Biochemist: What is the starting design, and how does it sit on its target?
Target, a bacterial regulator of ribonuclease activity B domain-containing protein: MTSTSTFISDQQHKENLELQLSMSPQTLEQLYEYGVSSSQSLKLEYFYYTNEQNKALSLSEPLVSLGYTSEFRQLEDAPGIYLITGWSTPVQATSDKINEWTAYMCSLGFKHDCEFDGWGTNPEQ
Starting nanobody: EVQLVESGGGLVQAGESLRLSCAASGSININGLVGWYRQPPGKQREGVAAIVRDDYEYYAESVKGRFAISKANAKNTVYLQMNSLRPEDTAVYYCKVLIFAKDYWGQGTQVTVSS

Co-folded model of the target and the binder:
Amino acid sequence: MTSTSTFISDQQHKENLELQLSMSPQTLEQLYEYGVSSSQSLKLEYFYYTNEQNKALSLSEPLVSLGYTSEFRQLEDAPGIYLITGWSTPVQATSDKINEWTAYMCSLGFKHDCEFDGWGTNPEQ
Amino acid sequence: EVQLVESGGGLVQAGESLRLSCAASGSININGLVGWYRQPPGKQREGVAAIVRDDYEYYAESVKGRFAISKANAKNTVYLQMNSLRPEDTAVYYCKVLIFAKDYWGQGTQVTVSS
């Protein structure tokens, strides 16, 4: 029997959190240029990676409990790597709310050894 | 609006090295899975190497030990170092990026290895 190795270390999590918090305001700015207003709330499409199916299943449980959709698949190009994706409940399109959500998603993923890889949305939802 | 531009291809002799680059442009940074594929003349496109986050690397058996994939996230660029090239490595090389569950492909760069 094999135990799986850790996918995201403390240091990798800290580096990713810093990166994601720097990127989320840039993504939001692009949405504003497209016509999204800060008074809108949008469902956000989230993305995670991990290295074991059971970790993806483990992360999916709290995501579904939040009312999010959640699904995952193994990547053909990287056997043993799983992509977890779905849609959040609406998040207000302000820098503060998006960064709060981003940090929450990073921490939630880390608790389940899954790395948050960012988000997108459909601005015309 | 993500565009992928491969560069670094060319004509080399067997045993030499080339380094391919794939630069991503657009409004979002590359994060996640990046891969290199190749299409030899008259054959189907095949996977060569892939990397997820900087530390999960995958290689086709035919290139293990000779090719190395890497990313420079600050430059939004992925590389393929190809050493000990052989004539059978001749192909058009494509990079692919998985961004938010979508695959994006470059236009390709030709690598020709003469004996």

Structural biologist: All structures and effects here come from prediction, and none has been confirmed by experiment. Numbering is sequential along each chain, not an antibody scheme.

In the binder's CDR1, Asn29 rests on target Met23, and Leu33 on target Leu75 and Asp77. That aspartate also hydrogen-bonds to framework Tyr37 and forms a salt bridge with Lys96 of CDR3. Further along CDR3, Leu98 lies against target Tyr49 and Leu75, while Phe100 and Ala101 meet target Phe47.

In CDR2, Arg53 lies on target Phe7, hydrogen-bonds to its backbone and pairs with target Glu115. Binder Asp55 and Tyr56 hydrogen-bond to target Gln12 and Asn51, respectively. Binder Val52, Tyr56 and Tyr58 surround target Ile81, with Tyr58 also covering the target's Ala78 and Pro79 and bonding to the proline's backbone. This design is our first template, the reference that stands until a mutant improves on it.

Biochemist: What does Leu33Thr + Arg53Val do?

Structural biologist: Predicted affinity falls sharply. No reliable pose emerges, so only the old contacts can guide us. Threonine offers target Leu75 less hydrophobic surface, and valine has no charge for target Glu115. Either swap could be responsible.

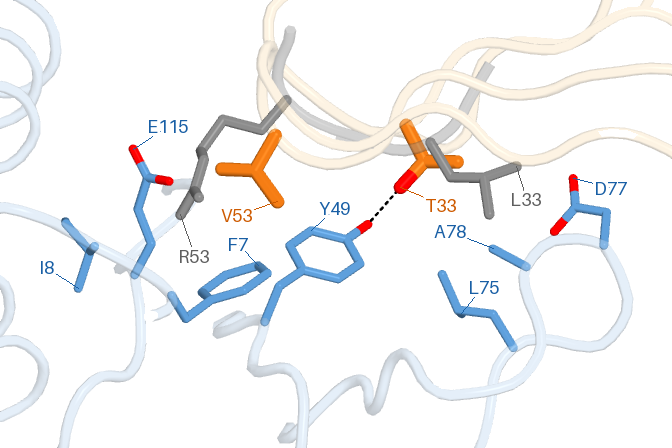
Leu33Thr + Arg53Val near target Phe7, Leu75, Asp77 and Glu115, with old side chains gray, new ones orange and target residues blue. Dashes in these pictures mark polar contacts in a single prediction; the description keeps to bonds found in a majority of the models.

Biochemist: And Arg53Lys + Tyr56Pro?

Structural biologist: It is expected to be a weaker binder, and its placement is uncertain. Lysine keeps the charge but lacks arginine's flat, hydrogen-bonding head. Proline removes the ring that met target Phe7, Asn51 and Ile81, and may distort CDR2.

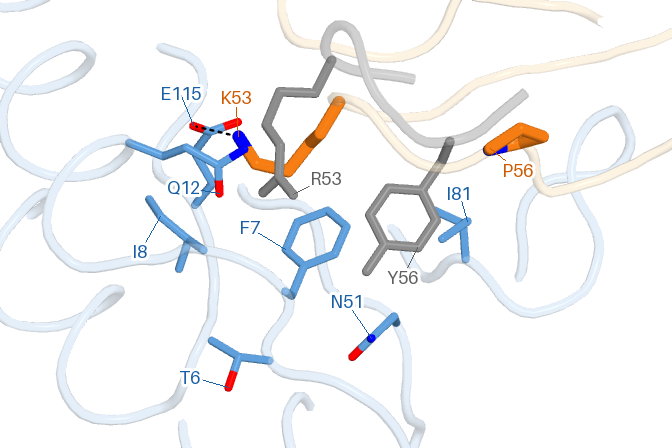
Arg53Lys + Tyr56Pro beside target Phe7, Asn51, Ile81 and Glu115.

Biochemist: How about Ala50Lys + Arg53Tyr + Tyr58Gly?

Structural biologist: That is predicted to be strongly deleterious. Without a dependable pose, I can only suggest causes: lysine may crowd a spot where alanine grazed target Asp77, tyrosine cannot form the salt bridge to target Glu115, and glycine leaves nothing to cover target Pro79.

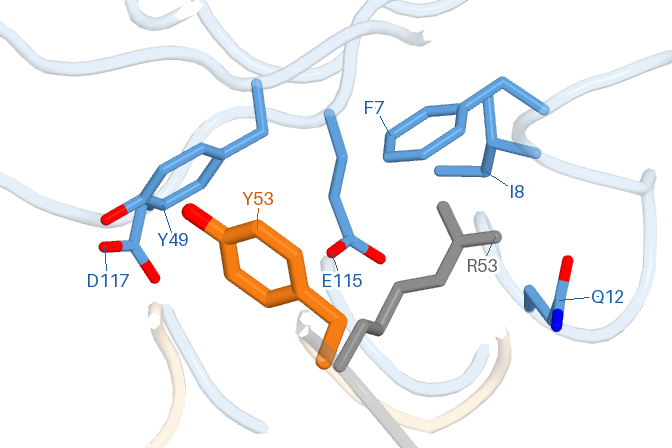
Arg53Tyr laid onto the template's pose, near target Phe7 and Glu115.

Biochemist: Ala50Thr + Arg53Gln + Tyr56Glu?

Structural biologist: These swaps are expected to hurt badly, and the mutant cannot be placed with confidence. Glutamine gives up the charge facing target Glu115, while glutamate puts an acid where a ring met hydrophobic target Phe7 and Ile81. Threonine's share is unknown.

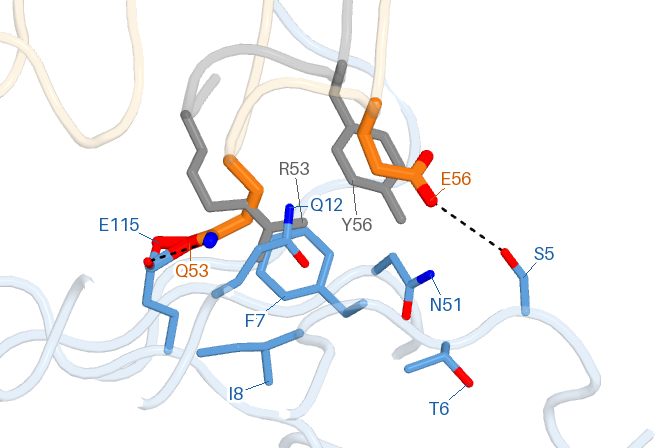
Arg53Gln + Tyr56Glu with target Phe7, Asn51 and Glu115.

Biochemist: What about Leu33Phe alone?

Structural biologist: It is predicted to be neutral, so the template stays. The ring keeps leucine's contacts with target Leu75 and Asp77 and also reaches Ala78. There seems to be room for it, but an extra contact need not bring a gain.

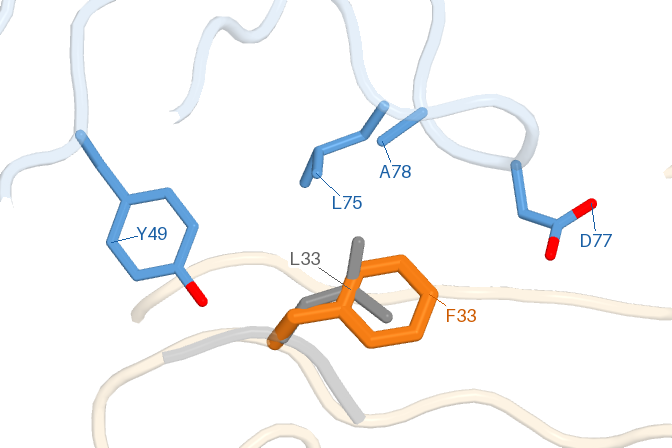
Leu33Phe against target Leu75, Asp77 and Ala78.

Biochemist: And Leu98Arg?

Structural biologist: Predicted affinity falls. The pose is unreliable, but leucine sat on target Tyr49 and Leu75, and a charged group probably suits that greasy patch poorly.

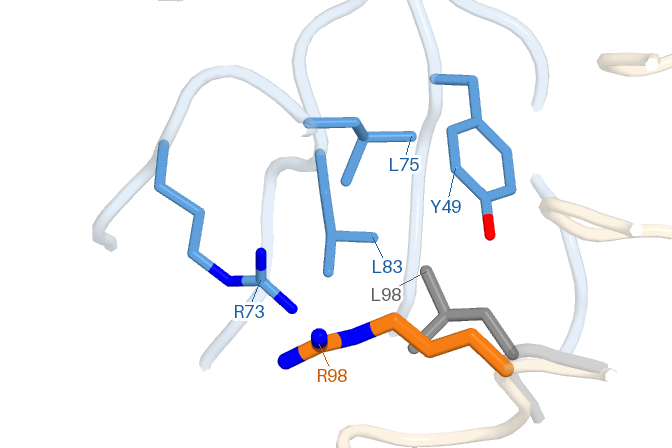
Leu98Arg laid onto the template's pose, among target Tyr49, Arg73 and Leu75.

Biochemist: What happens with Asn29Ser?

Structural biologist: Predicted affinity rises, and this becomes the template. Serine leaves target Met23 and hydrogen-bonds to target Asp117. Binder Ile30 and Asn31 now meet target Leu19 and Glu115, while CDR3 loosens against target Tyr49 and Phe47. The smaller side chain may let CDR1 settle differently.

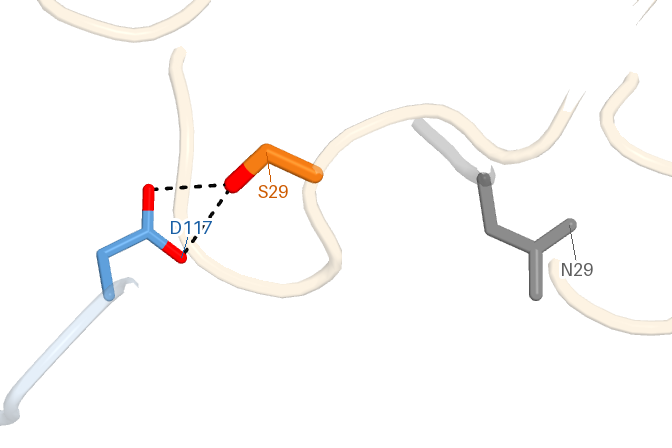
Asn29Ser beside target Asp117, with the old binder laid onto the new pose.

Biochemist: Asp55Ser + Tyr58Ile?

Structural biologist: The pair is expected to make a much weaker binder, with no trustworthy pose. Asp55 only brushes target Gln12 in this template, whereas Tyr58 covers the target loop from Ala78 to Ile81. I suspect the lost ring, though the swaps cannot be separated.

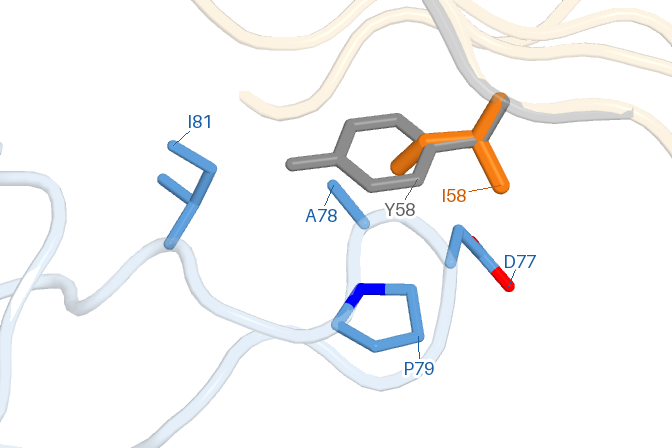
Tyr58Ile laid onto the template's pose, by target Ala78, Pro79 and Ile81.

Biochemist: How does Val34Ala + Phe100Arg + Ala101Gly fare?

Structural biologist: It is predicted to be beneficial, and all three swaps enter the template. Arg100 keeps phenylalanine's packing on target Phe47, Gly118 and Trp119 and adds a hydrogen bond to the Trp119 backbone. Arginine can both lie against rings and donate bonds, which may explain the gain, but no swap is isolated. Gly101 only skims target Phe47, and position 34 has no lasting contact before or after.

Elsewhere, binder Ser27 and Arg53 gain bonds to target Gln26 and Gln12. Ser29 trades target Asp117 for Met23, and the new contacts of binder Ile30 and Asn31 disappear.

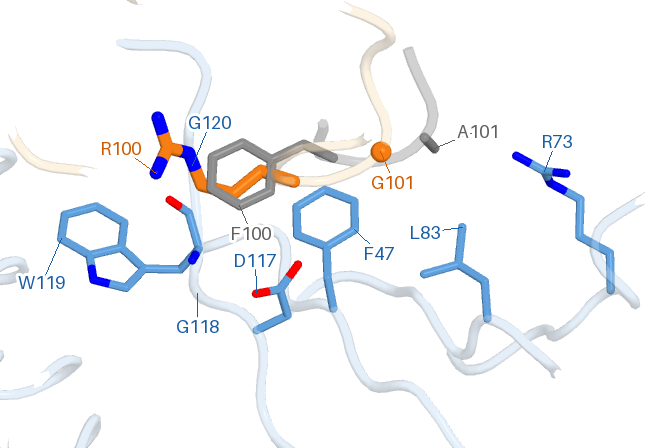
Phe100Arg + Ala101Gly near target Phe47, Gly118 and Trp119.

Biochemist: And Ala50Ser + Tyr56Trp + Tyr58Arg?

Structural biologist: Here predicted affinity falls. Ser50 draws back from target Asp77. Trp56 keeps target Ile81 and reaches Ala78, but gives up Phe7 and the bond to Asn51. Arg58 retains only packing on target Pro79. The tyrosines apparently fit these surfaces better.

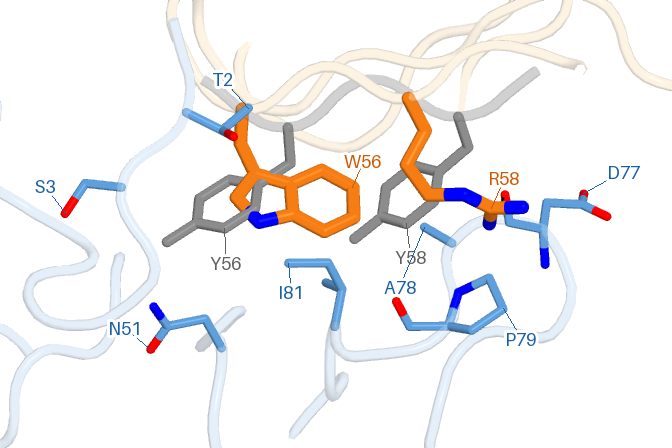
Tyr56Trp + Tyr58Arg around target Asn51, Ala78, Pro79 and Ile81.

Biochemist: What about Leu33Phe + Tyr58Phe?

Structural biologist: This mutant is expected to be a stronger binder and takes over as the template. Phe33 adds target Tyr49 and Ala78 to leucine's contacts. Phe58 loses the bond to the target's Pro79 backbone but packs against Ala78, Pro79 and now Ile81, suggesting that the ring matters more than the hydroxyl. Binder Arg53 lets go of target Gln12. Leu33Phe was predicted neutral earlier, but on a different template, so the credit stays shared.

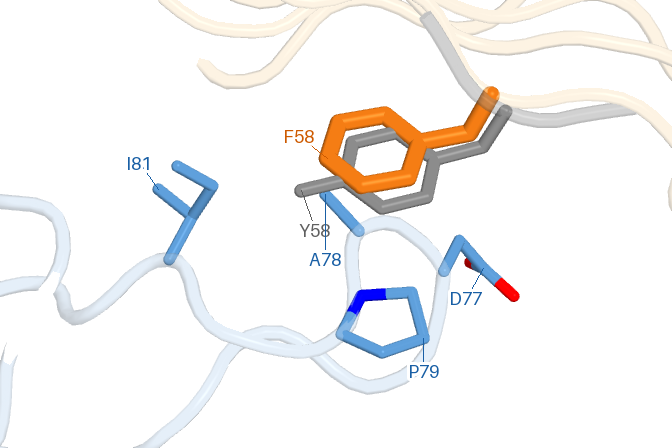
Tyr58Phe against target Ala78, Pro79 and Ile81.

Biochemist: Ser27Asn + Gly32Ser + Asp55Gly?

Structural biologist: Predicted affinity falls steeply. Asn27, like serine, hardly reaches target Gln26 and Gln30. Gly55 loses the bond to target Gln12, yet binder Ser32, Arg53 and Tyr56 gain bonds to target Asp117, Gln12 and Thr6, respectively. The contacts do not explain so large a drop.

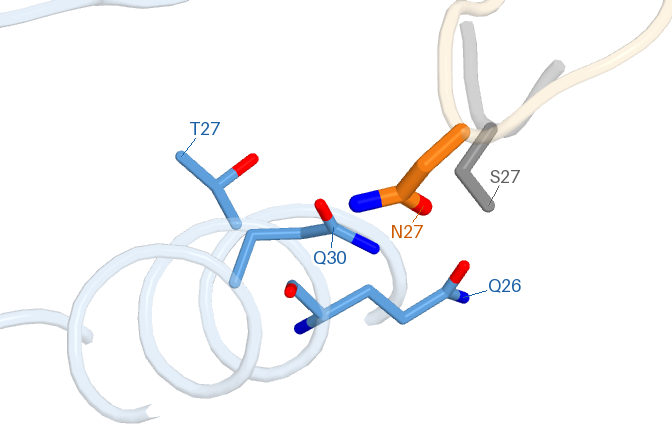
Ser27Asn near target Gln26, Thr27 and Gln30.

Biochemist: What does Ser29Asn + Ile30Leu + Leu98Arg do?

Structural biologist: It is expected to hurt considerably. Asn29 shifts from target Met23 to Leu19, and position 30 stays off the interface. Arg98 abandons target Tyr49 and sits near the positive charge of target Arg73. Repulsion may contribute, as may undoing Asn29Ser.

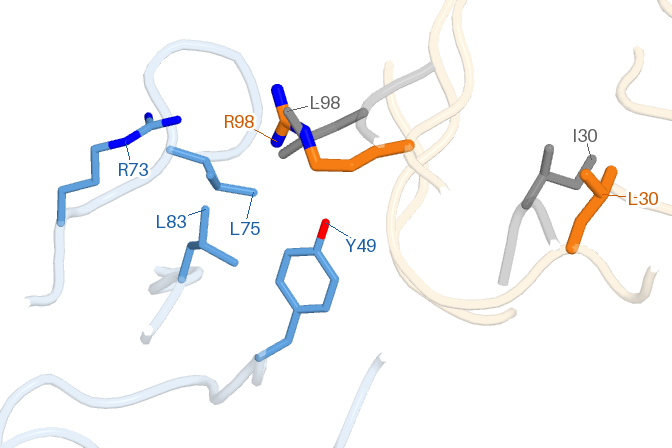
Ile30Leu + Leu98Arg, with target Tyr49, Arg73 and Leu75.

Biochemist: And Ser29Asn + Leu98Arg + Gly101Ala?

Structural biologist: This is predicted to be highly deleterious. Asn29 again moves to target Leu19, and Ala101 rests on target Phe47. Arg98 now forms a salt bridge with target Asp77, but leaves Tyr49, while binder Phe33 and Tyr37 lose packing along the target's Leu75 to Ala78 loop. Repulsion therefore cannot be the whole story; lost hydrophobic packing better fits all the Arg98 mutants.

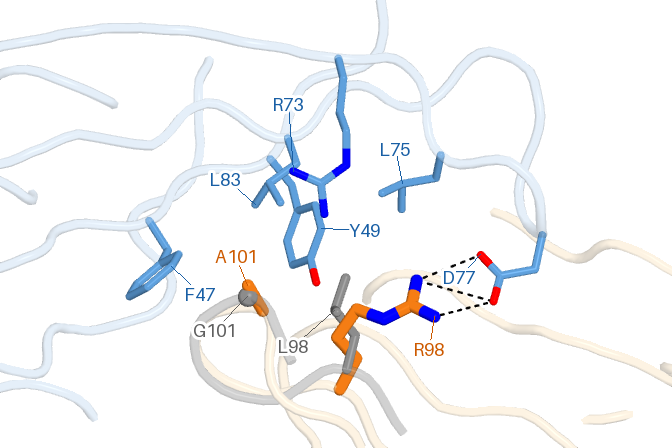
Leu98Arg + Gly101Ala among target Phe47, Tyr49, Arg73 and Asp77.

Biochemist: How about Val52Met + Arg53Met?

Structural biologist: A far weaker binder is expected. Met52 extends beyond target Ile81 to Phe7 and Tyr49. Met53 still touches target Phe7 and Glu115, but without the backbone bond or salt bridge. Extra packing seems a poor substitute for those, although Met52 could itself be a burden.

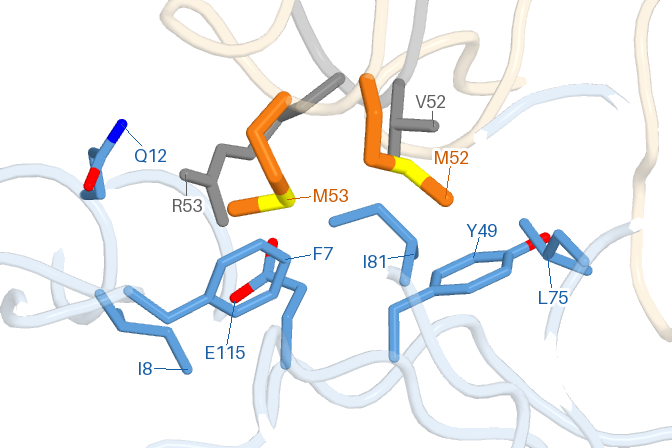
Val52Met + Arg53Met near target Phe7, Tyr49, Ile81 and Glu115.

Biochemist: Phe58Arg by itself?

Structural biologist: Predicted affinity falls a long way. Arginine bonds to the backbone of target Pro79 but surrenders the ring's packing on Ala78, Pro79 and Ile81. This lone swap is good evidence that the loop prefers a broad nonpolar face to a hydrogen bond.

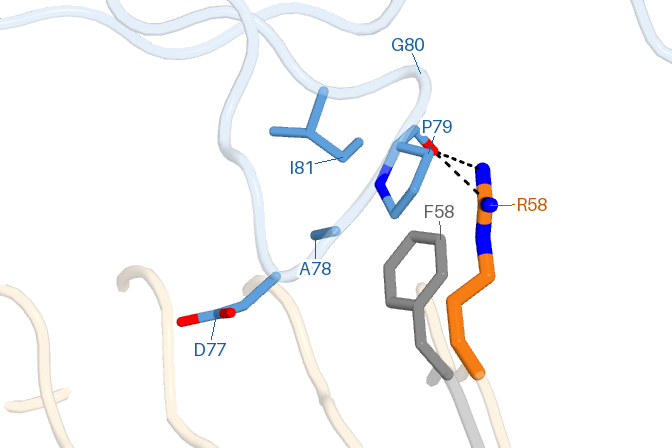
Phe58Arg beside target Ala78, Pro79 and Ile81.

Biochemist: And Lys96Val?

Structural biologist: That swap is expected to hurt greatly. Short, uncharged valine loses the salt bridge to target Asp77 and makes no steady contact in its place. With binder side chains packed around it, that aspartate probably needs a countercharge.

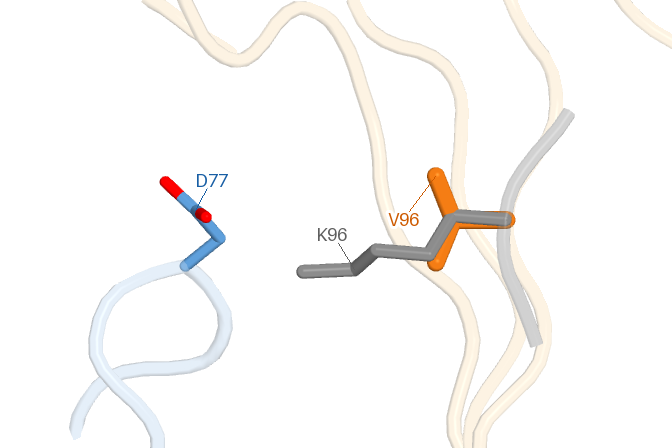
Lys96Val next to target Asp77.

Biochemist: What about Arg53His + Gly101Trp?

Structural biologist: The combination is predicted to be severely deleterious. His53 keeps the target Phe7 contacts, reaches Ile8 and bonds to Gln12 and Glu115, but the salt bridge is gone. Trp101 spreads over target Phe47, Arg73, Leu83 and Thr85. The added contacts do not account for the result; the missing charge or tryptophan's bulk might.

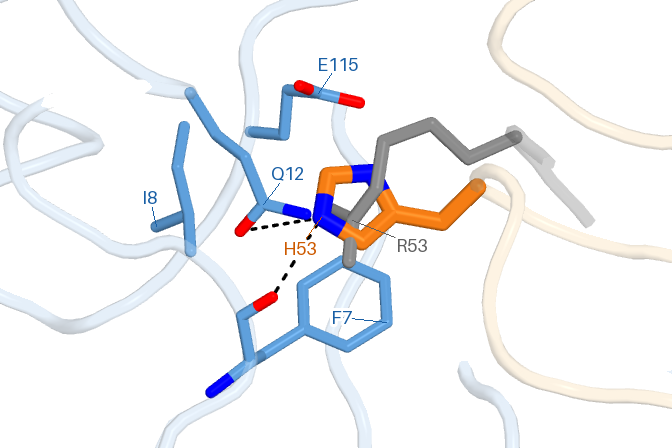
Arg53His with target Phe7, Ile8, Gln12 and Glu115.

Biochemist: Which design comes out best overall?

Structural biologist: The template carrying Asn29Ser + Leu33Phe + Val34Ala + Tyr58Phe + Phe100Arg + Ala101Gly. Its predicted affinity is far above the starting design's, though confidence in the modelled interface is only moderate.
Its sequence: EVQLVESGGGLVQAGESLRLSCAASGSISINGFAGWYRQPPGKQREGVAAIVRDDYEFYAESVKGRFAISKANAKNTVYLQMNSLRPEDTAVYYCKVLIRGKDYWGQGTQVTVSS

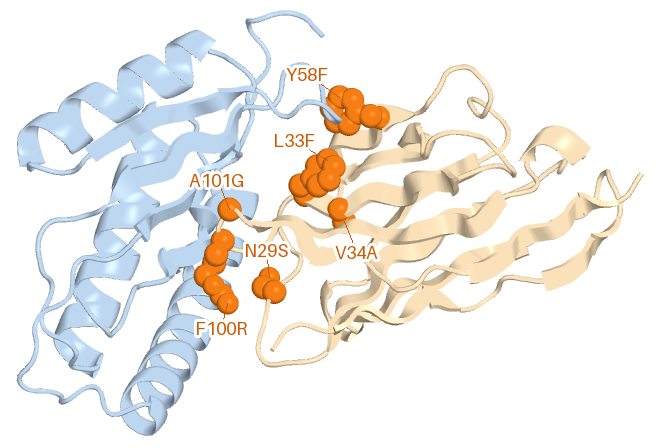
The whole final complex, with the target pale blue, the binder pale orange and side chains that differ from the start as orange spheres.

Biochemist: So what does this target want from a binder?

Structural biologist: The predictions favor matched charges alongside nonpolar packing. Target Asp77 wants binder Lys96, with Tyr37 hydrogen-bonding nearby. Target Phe7 and Glu115 appear to want binder Arg53: every mutant replacing it is predicted weaker, though each carries other swaps too.

For packing, they favor an aromatic ring at binder position 58 over target Ala78, Pro79 and Ile81, and leucine at 98 against target Tyr49. Phenylalanine fits at 33, and tyrosine at 56 combines packing with a bond to target Asn51. Small serine is preferred to asparagine at 29. Arg100, lying on target Phe47 and Trp119, is favored in company with Ala34 and Gly101.

They argue against arginine at binder positions 58 and 98, against removing the positive charges at 53 and 96, and against trading a well-fitted side chain for one that merely touches more of the target.